The target was a DUF4176 domain-containing protein from Allobaculum stercoricanis.

Target sequence: MKDFLPLGTIVTLKGGSKRVMIVGRLQQETNNQMIYDYSAVCWPEGMIDSKQVYLFNHEDLAMIWFIGYQDQEEFEVRASLERECSKLNRQSTSL

Starting nanobody, numbered sequentially along the chain: QVQLVESGGGLVQAGGSLRLSCAVSGRTVSDYGIGWFRQAPGKEREFVAGIYKDDGSTYVADSAKGRFTISRDNAKNSVYLQMDSLKPEDTALYYCAAVASAAIIGLESEYFYDYWGQGTQVTVSS

The predicted pose of the binder on its target:
């Protein structure tokens, strides 16, 4: 079971150089029907247009630059997401 | 350091075919989503086709649908763009680009891509 990072967390991905900010969790890509741990936008640009969203899994992270805001509401949502992740039995073959 | 090198461009008559190659060095091609872009003189760079990192599914721009096919060969650490039924409008400098994300919504945006090749020229004569 993976510990989801809170929204607003800023990371870089393995093999990449651009910092991105997490804006969604447990996100489905409609083209390939895959479910990903995170959706993110470019840092610091944000959502330059509605089509600029990265999708990746926790295993793809290289470095955490900033951890987003966390409070009781976020913890409750995080717990719900972890339950949904378990039900989906989602697996990544990431290296 | 990841490097991308395109090859396979050239002069071809309308209706002809070309296969472009994008050789990846420094890391494994399957670590990346790969997109092909093109730029005609005096125009903005535009998306042509892309291939997703994880499952190898593909997405082709409307202007190239039915004519272009993108594929990946992990053994050769390369991505290919097969271009059939070429038209003069396809004349452009073709670039491959790589992004570390498992997938990208809106593959058309060049701002997503971390690494770019130098390009290979395709010229389609009438």
């Amino acid at each position: 079971m993976k510990d989801f990072l809170p929204l607003g967390t800023i990371v870089t991905l393995k093999g990449g150089s651009k910092r991105v900010m997490i804006v969604g969790r447990l996100q489905q890509e409609t083209n390939n029907q895959m479910i990903y741990d995170y959706s993110a936008v470019c840092w610091p640009e944000g959502m330059i247009d509605s089509k600029q969203v990265y999708l990746f899994n926790h295993e793809d992270l290289a470095m955490i630059w900033f951890i987003g805001y966390q409070d009781q509401e976020e913890f409750e949502v995080r717990a719900s997401l972890e339950r949904e992740c378990s039900k989906l039995n989602r697996q990544s073959t990431s290296l | 350091q990841v490097q991308l090198v395109e090859s396979g461009g050239g002069l071809v008559q309308a209706g002809g075919s070309l296969r472009l190659s994008c050789a990846v060095s420094g890391r494994t091609v399957s670590d990346y989503g790969i997109g092909w872009f093109r730029q005609a003189p005096g125009k903005e760079r535009e998306f042509v086709a892309g291939i997703y990192k994880d499952d190898g599914s593909t997405y082709v721009a409307d202007s190239a649908k039915g004519r272009f096919t993108i594929s990946r060969d992990n053994a050769k650490n390369s991505v290919y763009l097969q271009m059939d039924s070429l038209k003069p409008e396809d004349t452009a400098l073709y670039y491959c680009a790589a992004v570390a994300s498992a997938a990208i919504i809106g593959l058309e945006s060049e701002y997503f891509y971390d690494y770019w090749g130098q390009g290979t020229q395709v010229t389609v004569s009438s």

All structures and effects described here came from computational prediction, and binding was never measured.

## Variant 1: positions 104 and 109

The nanobody received aspartate in place of both Ile104 and Ser109 in CDR3. Ile104 had grazed target Val53, while Ser109 had packed against and hydrogen-bonded to target Gln52. The variant ranked worse and was dropped. It had no reliable pose, although charge beside a largely nonpolar strand may have been costly.

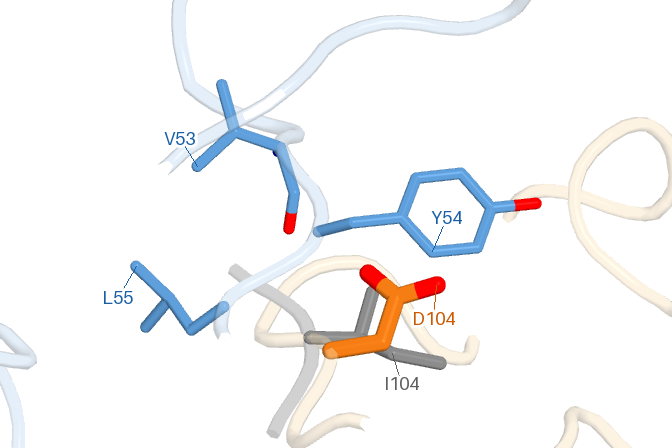
Aspartate in place of Ile104 near target Val53, Tyr54 and Leu55, with the old side chain gray, the new one orange and target residues blue. Here and below, any dashes link polar atoms that lie close in one sampled model; the text goes by what most predictions agree on, which may be fewer bonds.

## Variant 2: positions 54 and 101

Asparagine was put in place of Asp54 in CDR2 and Ser101 in CDR3. Asp54 had brushed target Tyr36; Ser101 had rested on target Tyr54 and hydrogen-bonded to the backbone of target Leu55. The pair was predicted to be damaging and was not kept. The binding mode was uncertain, but asparagine may have been too large for the serine's site.

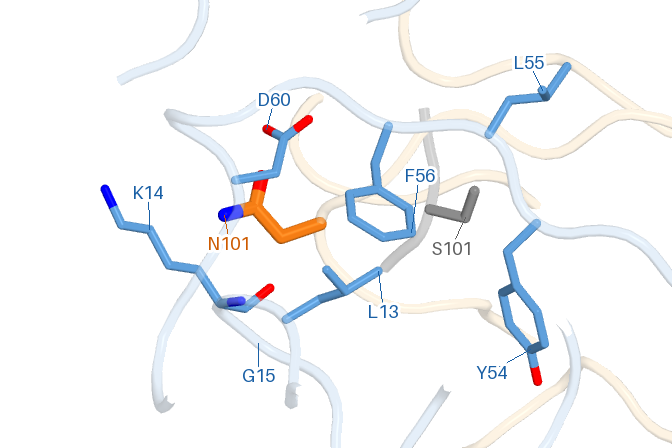
Asparagine in place of Ser101, overlaid on the earlier pose, with target Tyr54, Leu55 and Phe56.

## Variant 3: positions 55 and 111

This variant had phenylalanine in place of Asp55, which had lightly touched target Asn32 and Met34, and tryptophan in place of Tyr111, which had leaned on target Ile48. It ranked about level with the starting design, which remained the current lead. No dependable pose showed what the larger side chains did.

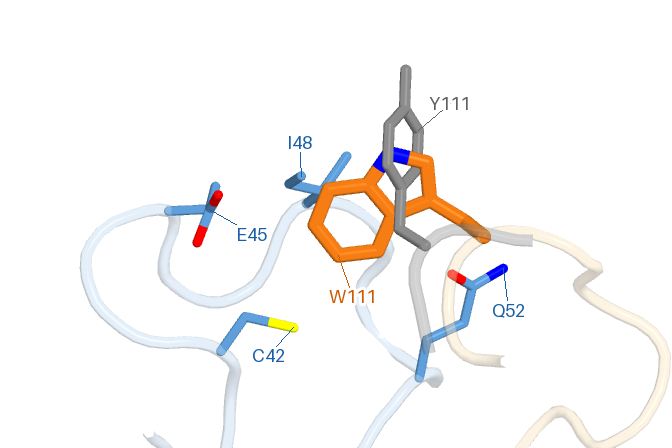
Tryptophan in place of Tyr111, with target Cys42, Ile48 and Gln52.

## Variant 4: positions 103 and 112

Aspartate went in place of Ala103 and methionine in place of Phe112. Ala103 had contacted target Tyr36 and Leu55, pairing backbones with the latter. Phe112 had covered target Lys51 through Tyr54, its backbone hydrogen-bonded to Tyr54.

The combination was expected to enhance affinity and became the current lead. Both backbone interactions survived, and Met112 still lay against target Gln52, Val53 and Tyr54. Nanobody Ile104 gained packing on target Tyr54, while nanobody Lys53 lost a salt bridge to target Asp60. Flexible methionine may have let the loop settle better, but neither mutation was tested alone.

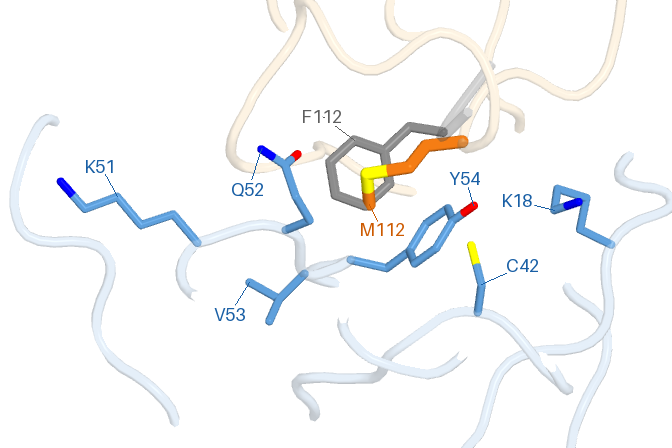
Methionine in place of Phe112, with target Lys51, Gln52, Val53 and Tyr54.

## Variant 5: position 114

The only mutation was asparagine in place of Asp114, which had sat against target Gly16 and hydrogen-bonded to the backbone of target Ser17 and Lys18. It was predicted to be severely damaging and was discarded. No credible pose remained. A carboxylate can accept hydrogen bonds from neighboring backbone NH groups through both oxygens, a role the neutral amide probably could not fill.

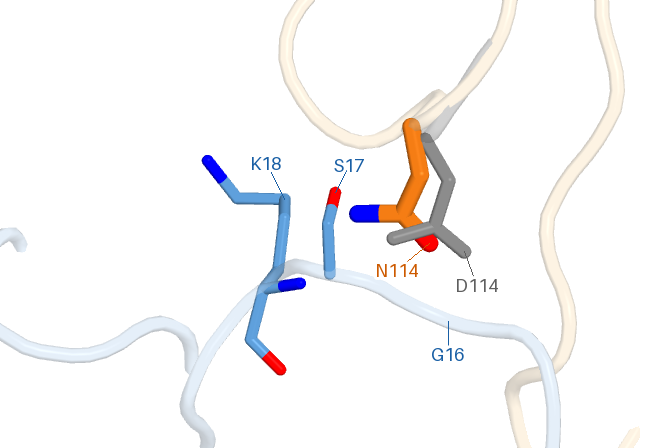
Asparagine in place of Asp114, overlaid on the earlier pose, with target Gly16, Ser17 and Lys18.

## Variant 6: position 55

Glutamate was tried in place of Asp55, which had only skimmed target Asn32. The mutation was predicted to be tolerated, without displacing the current lead. Glu55 made no persistent target contact, suggesting a peripheral position.

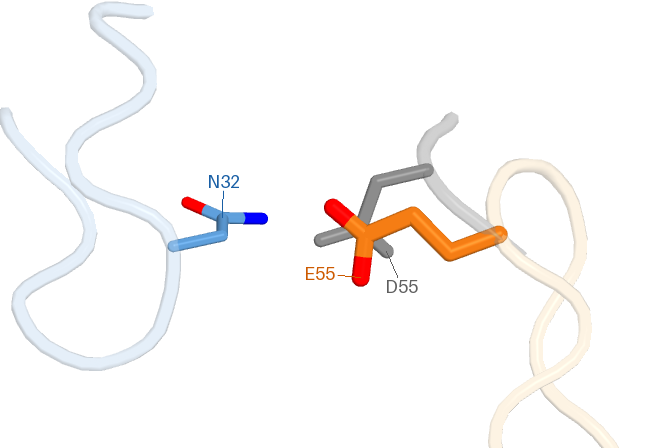
Glutamate in place of Asp55, with target Asn32.

## Variant 7: positions 100 and 114

Tryptophan in place of Ala100 was combined with tyrosine in place of Asp114. Ala100 had rested on target Gly15, and Asp114 had held the backbone just beyond it. The variant was far inferior by the score and was set aside. It could not be placed with confidence. Losing the carboxylate might alone have accounted for this, though the rings may also have crowded the target loop.

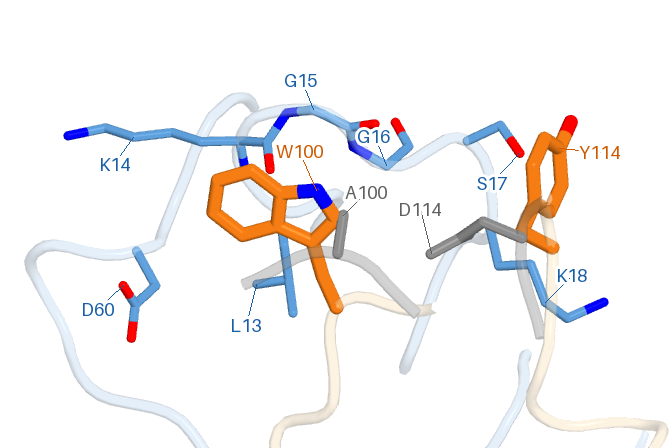
Tryptophan in place of Ala100 and tyrosine in place of Asp114, overlaid on the earlier pose, with target Leu13 through Lys18.

## Variant 8: positions 103 and 105

Here glycine stood in place of Asp103 and valine in place of Ile105. Asp103 had paired backbones with target Leu55; Ile105 had done so with target Val53 while packing on target Lys51, Val53 and Leu55.

Predicted affinity was essentially unchanged, and the current lead stayed. Position 105 lost its packing, but both backbone pairings persisted and nanobody Asp114 added a hydrogen bond to target Ser17. This stretch seemed to rely largely on its main chain.

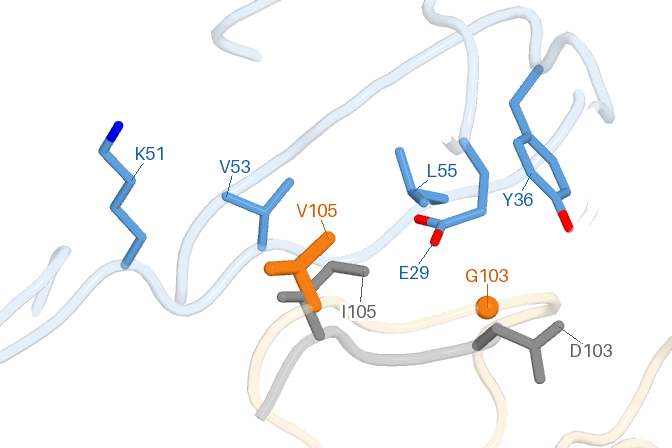
Glycine in place of Asp103 and valine in place of Ile105, with target Tyr36, Lys51, Val53 and Leu55.

## Variant 9: position 53

CDR2 received arginine in place of Lys53, which by now had no lasting target contact. The variant ranked better and took over as the current lead. Arg53 restored the salt bridge to Asp60 in a target helix, probably because its broad guanidinium group reached and held the carboxylate more readily.

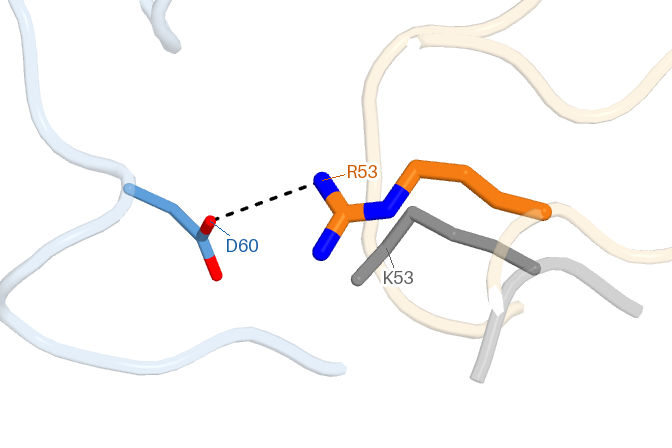
Arginine in place of Lys53, with target Asp60.

## Variant 10: position 102

Glutamate was introduced in place of Ala102, which had packed against target Tyr36 and paired backbones with target Leu55. This was expected to reduce affinity sharply and was not retained. The model found no convincing pose. A long, charged side chain probably could not fit where a methyl group had met the aromatic ring.

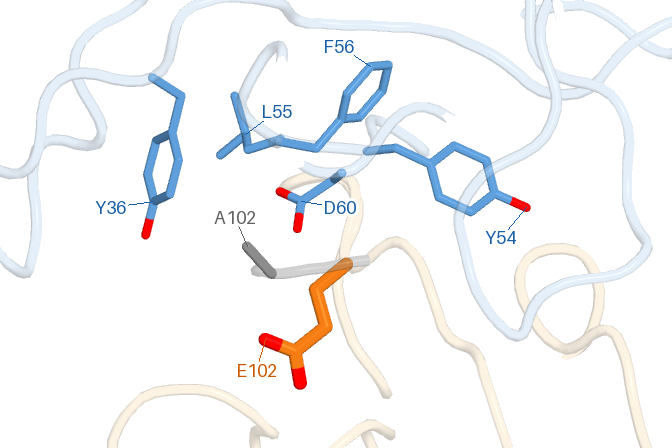
Glutamate in place of Ala102, overlaid on the earlier pose, with target Tyr36, Leu55 and Phe56.

## Variant 11: positions 32 and 53

The mutations were glycine in place of Tyr32 in CDR1 and leucine in place of Arg53. Tyr32 had covered target Gly15 and hydrogen-bonded to its backbone, while Arg53 had bridged to target Asp60. The variant ranked far worse and was abandoned. Its pose was unresolved. Neither replacement could supply the original polar interaction, but their separate costs were unknown.

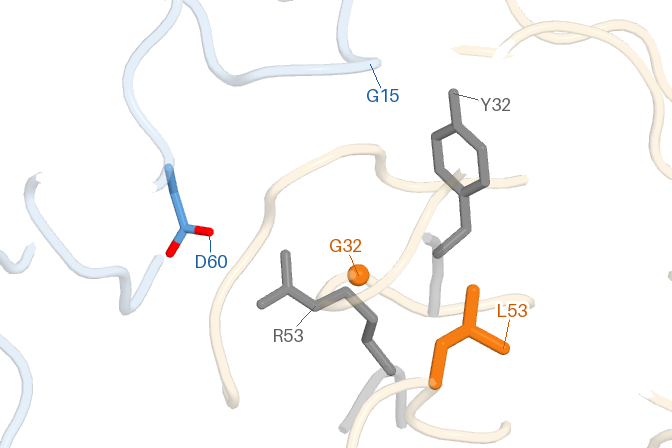
Glycine in place of Tyr32 and leucine in place of Arg53, overlaid on the earlier pose, with target Gly15 and Asp60.

## Variant 12: positions 111 and 115

Asparagine in place of Tyr111 accompanied histidine in place of Tyr115. Tyr111 had contacted target Ile48; Tyr115 had lain on target Gly16 and Ser17 and hydrogen-bonded to the backbone of target Gly15.

Superior by the score, this variant became the current lead. Asn111 hydrogen-bonded to target Gln52 and, through its backbone, to target Lys18. His115 kept the bond to target Gly15 without the packing. Smaller polar residues may have suited this polar edge, though the gain could not be assigned to either mutation.

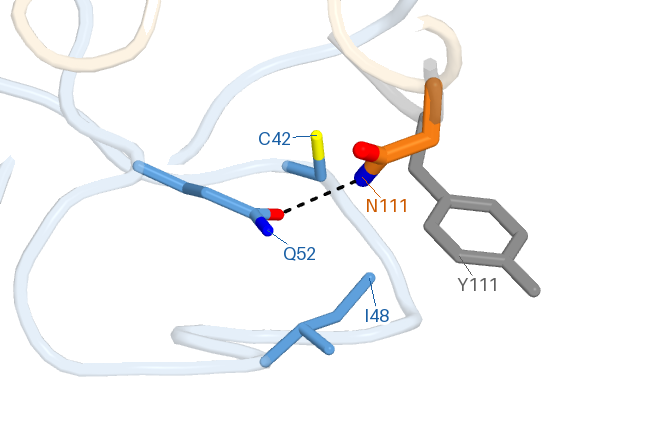
Asparagine in place of Tyr111, with target Cys42, Ile48 and Gln52.

## Variant 13: positions 101 and 105

Threonine was put in place of Ser101 and glycine in place of Ile105. Both original residues had engaged the target strand, Ser101 at Tyr54 and Leu55, and Ile105 at Val53, Leu55 and nearby Lys51.

The pair was predicted to be highly damaging and was dropped. Thr101 instead packed on and hydrogen-bonded to target Lys14. Gly105 kept its pairing with target Val53 and hydrogen-bonded to target Asn31. Nanobody Ala100 gained contact with target Leu13, while nanobody Arg27 left target Gly15. Threonine's branch may have displaced the loop, although glycine could have contributed.

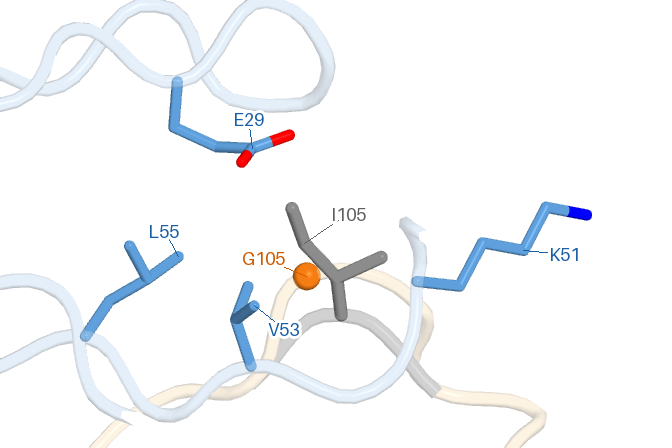
Glycine in place of Ile105, with target Glu29, Lys51, Val53 and Leu55.

## Variant 14: positions 103 and 105

Alanine in place of Asp103 was paired with glycine in place of Ile105. In the current lead, Asp103 had hydrogen-bonded to target Asn32 and Tyr36 and packed on target Tyr36 and Leu55, despite the like charge of nearby target Glu29. Ile105 had kept its contacts with target Lys51, Val53 and Leu55.

The variant ranked about the same and was not adopted. Both positions retained their backbone pairing, and Ala103 still touched target Leu55. Relief of charge repulsion may have partly balanced the lost contacts.

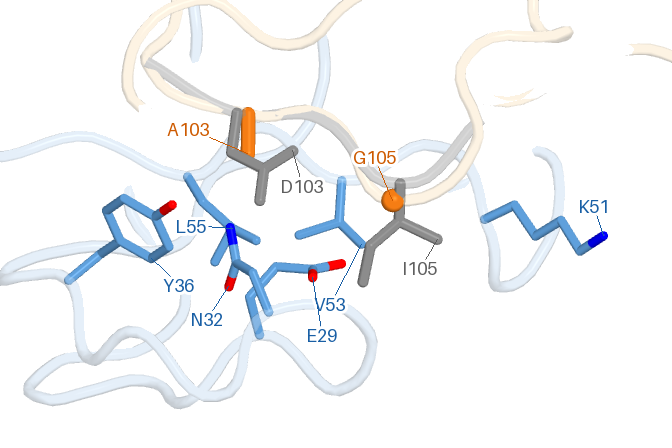
Alanine in place of Asp103 and glycine in place of Ile105, with target Glu29, Asn32, Tyr36, Val53 and Leu55.

## Variant 15: position 103

Alanine in place of Asp103 was then tested alone, at the residue that had bonded to target Asn32 and Tyr36. It was expected to reduce affinity, so the aspartate stayed. Ala103 contacted only target Leu55, suggesting that the hydrogen bonds had outweighed repulsion from target Glu29. The contacts did not explain why adding Gly105 had erased this penalty.

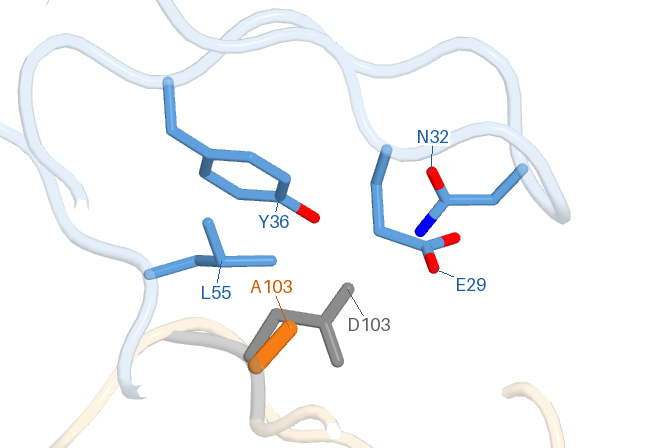
Alanine in place of Asp103, with target Glu29, Asn32, Tyr36 and Leu55.

## Variant 16: positions 100 and 103

Valine in place of Ala100 joined alanine in place of Asp103. Ala100 had lightly touched target Leu13 through Gly16, and Asp103 had bonded to target Asn32 and Tyr36.

This variant ranked far worse and was discarded. Val100 packed on target Leu13, Gly15 and Gly16, Ala103 again contacted only target Leu55, and nanobody Asp55 gained a hydrogen bond to target Asn32. Since Ala103 alone had cost less, valine appeared to add a penalty, perhaps by crowding the target loop.

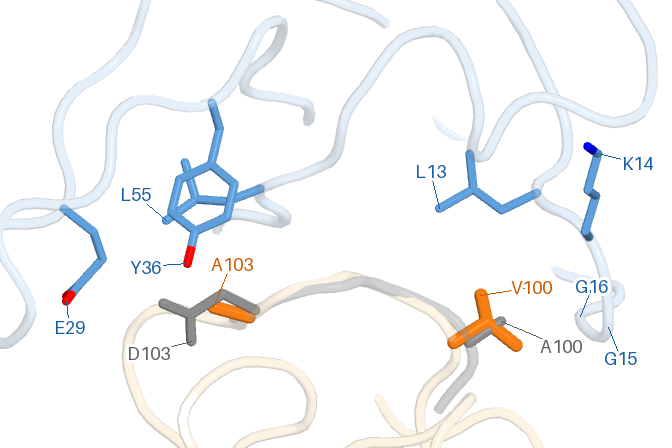
Valine in place of Ala100 and alanine in place of Asp103, with target Leu13, Gly15, Gly16, Tyr36 and Leu55.

## Variant 17: positions 52 and 105

Asparagine went in place of Tyr52, a CDR2 residue without regular target contact, and glycine in place of Ile105, which had lain against target Lys51, Val53 and Leu55. Predicted affinity fell steeply, and the current lead stood. No trustworthy pose emerged. Gly105 had been tolerated alongside Ala103, so Tyr52 may have supported the nanobody's own loops, but its role was not isolated.

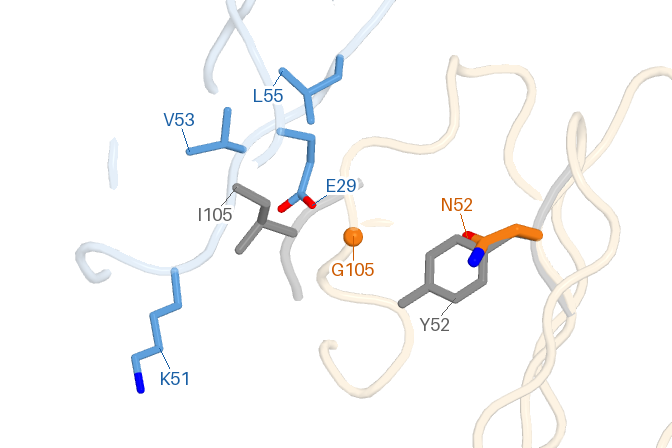
Glycine in place of Ile105 and asparagine in place of Tyr52, overlaid on the earlier pose, with target Lys51, Val53 and Leu55.

## What the predictions favored

The best design was variant 12, carrying Arg53, Asp103, Asn111, Met112 and His115. It ranked far better than the starting nanobody, and its predicted interface was moderately confident.

Final sequence: QVQLVESGGGLVQAGGSLRLSCAVSGRTVSDYGIGWFRQAPGKEREFVAGIYRDDGSTYVADSAKGRFTISRDNAKNSVYLQMDSLKPEDTALYYCAAVASADIIGLESENMYDHWGQGTQVTVSS

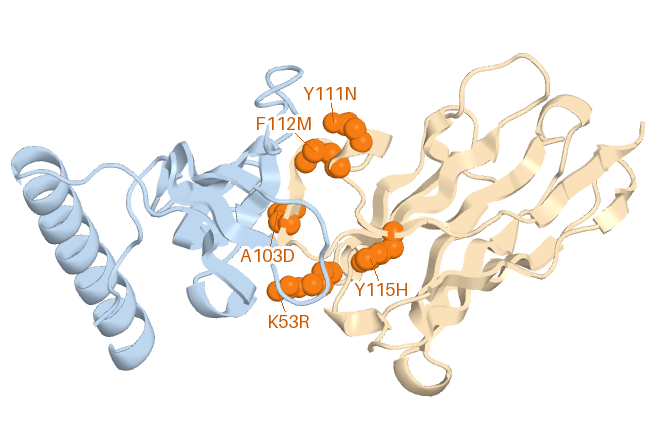
The final complex, with the target pale blue, the nanobody pale orange and side chains that differ from the start as orange spheres.

The predictions favored a CDR3 that paired its backbone with the target strand, through positions 102 and 103 to Leu55 and position 105 to Val53. Small Ala100, Ser101 and Ala102 suited this close approach, while nonpolar Val99, Ile104 and Met112 covered target Tyr54. Asp103 was preferred to alanine as a single change, although smaller residues at 103 and 105 together were tolerated.

Around the strand, the models favored aspartate at 114 for the backbone of target Ser17 and Lys18, and arginine at 53 for target Asp60. Tyr32 and His115 supplied hydrogen bonds to target Gly15, and Asn111 to target Gln52, whereas nanobody position 55 appeared permissive. The clearest things to avoid were loss of the carboxylate at 114 and extra bulk or charge at 100 to 102. Paired mutations also suggested caution in replacing Tyr32 or Tyr52, or adding negative charge at 104 and 109.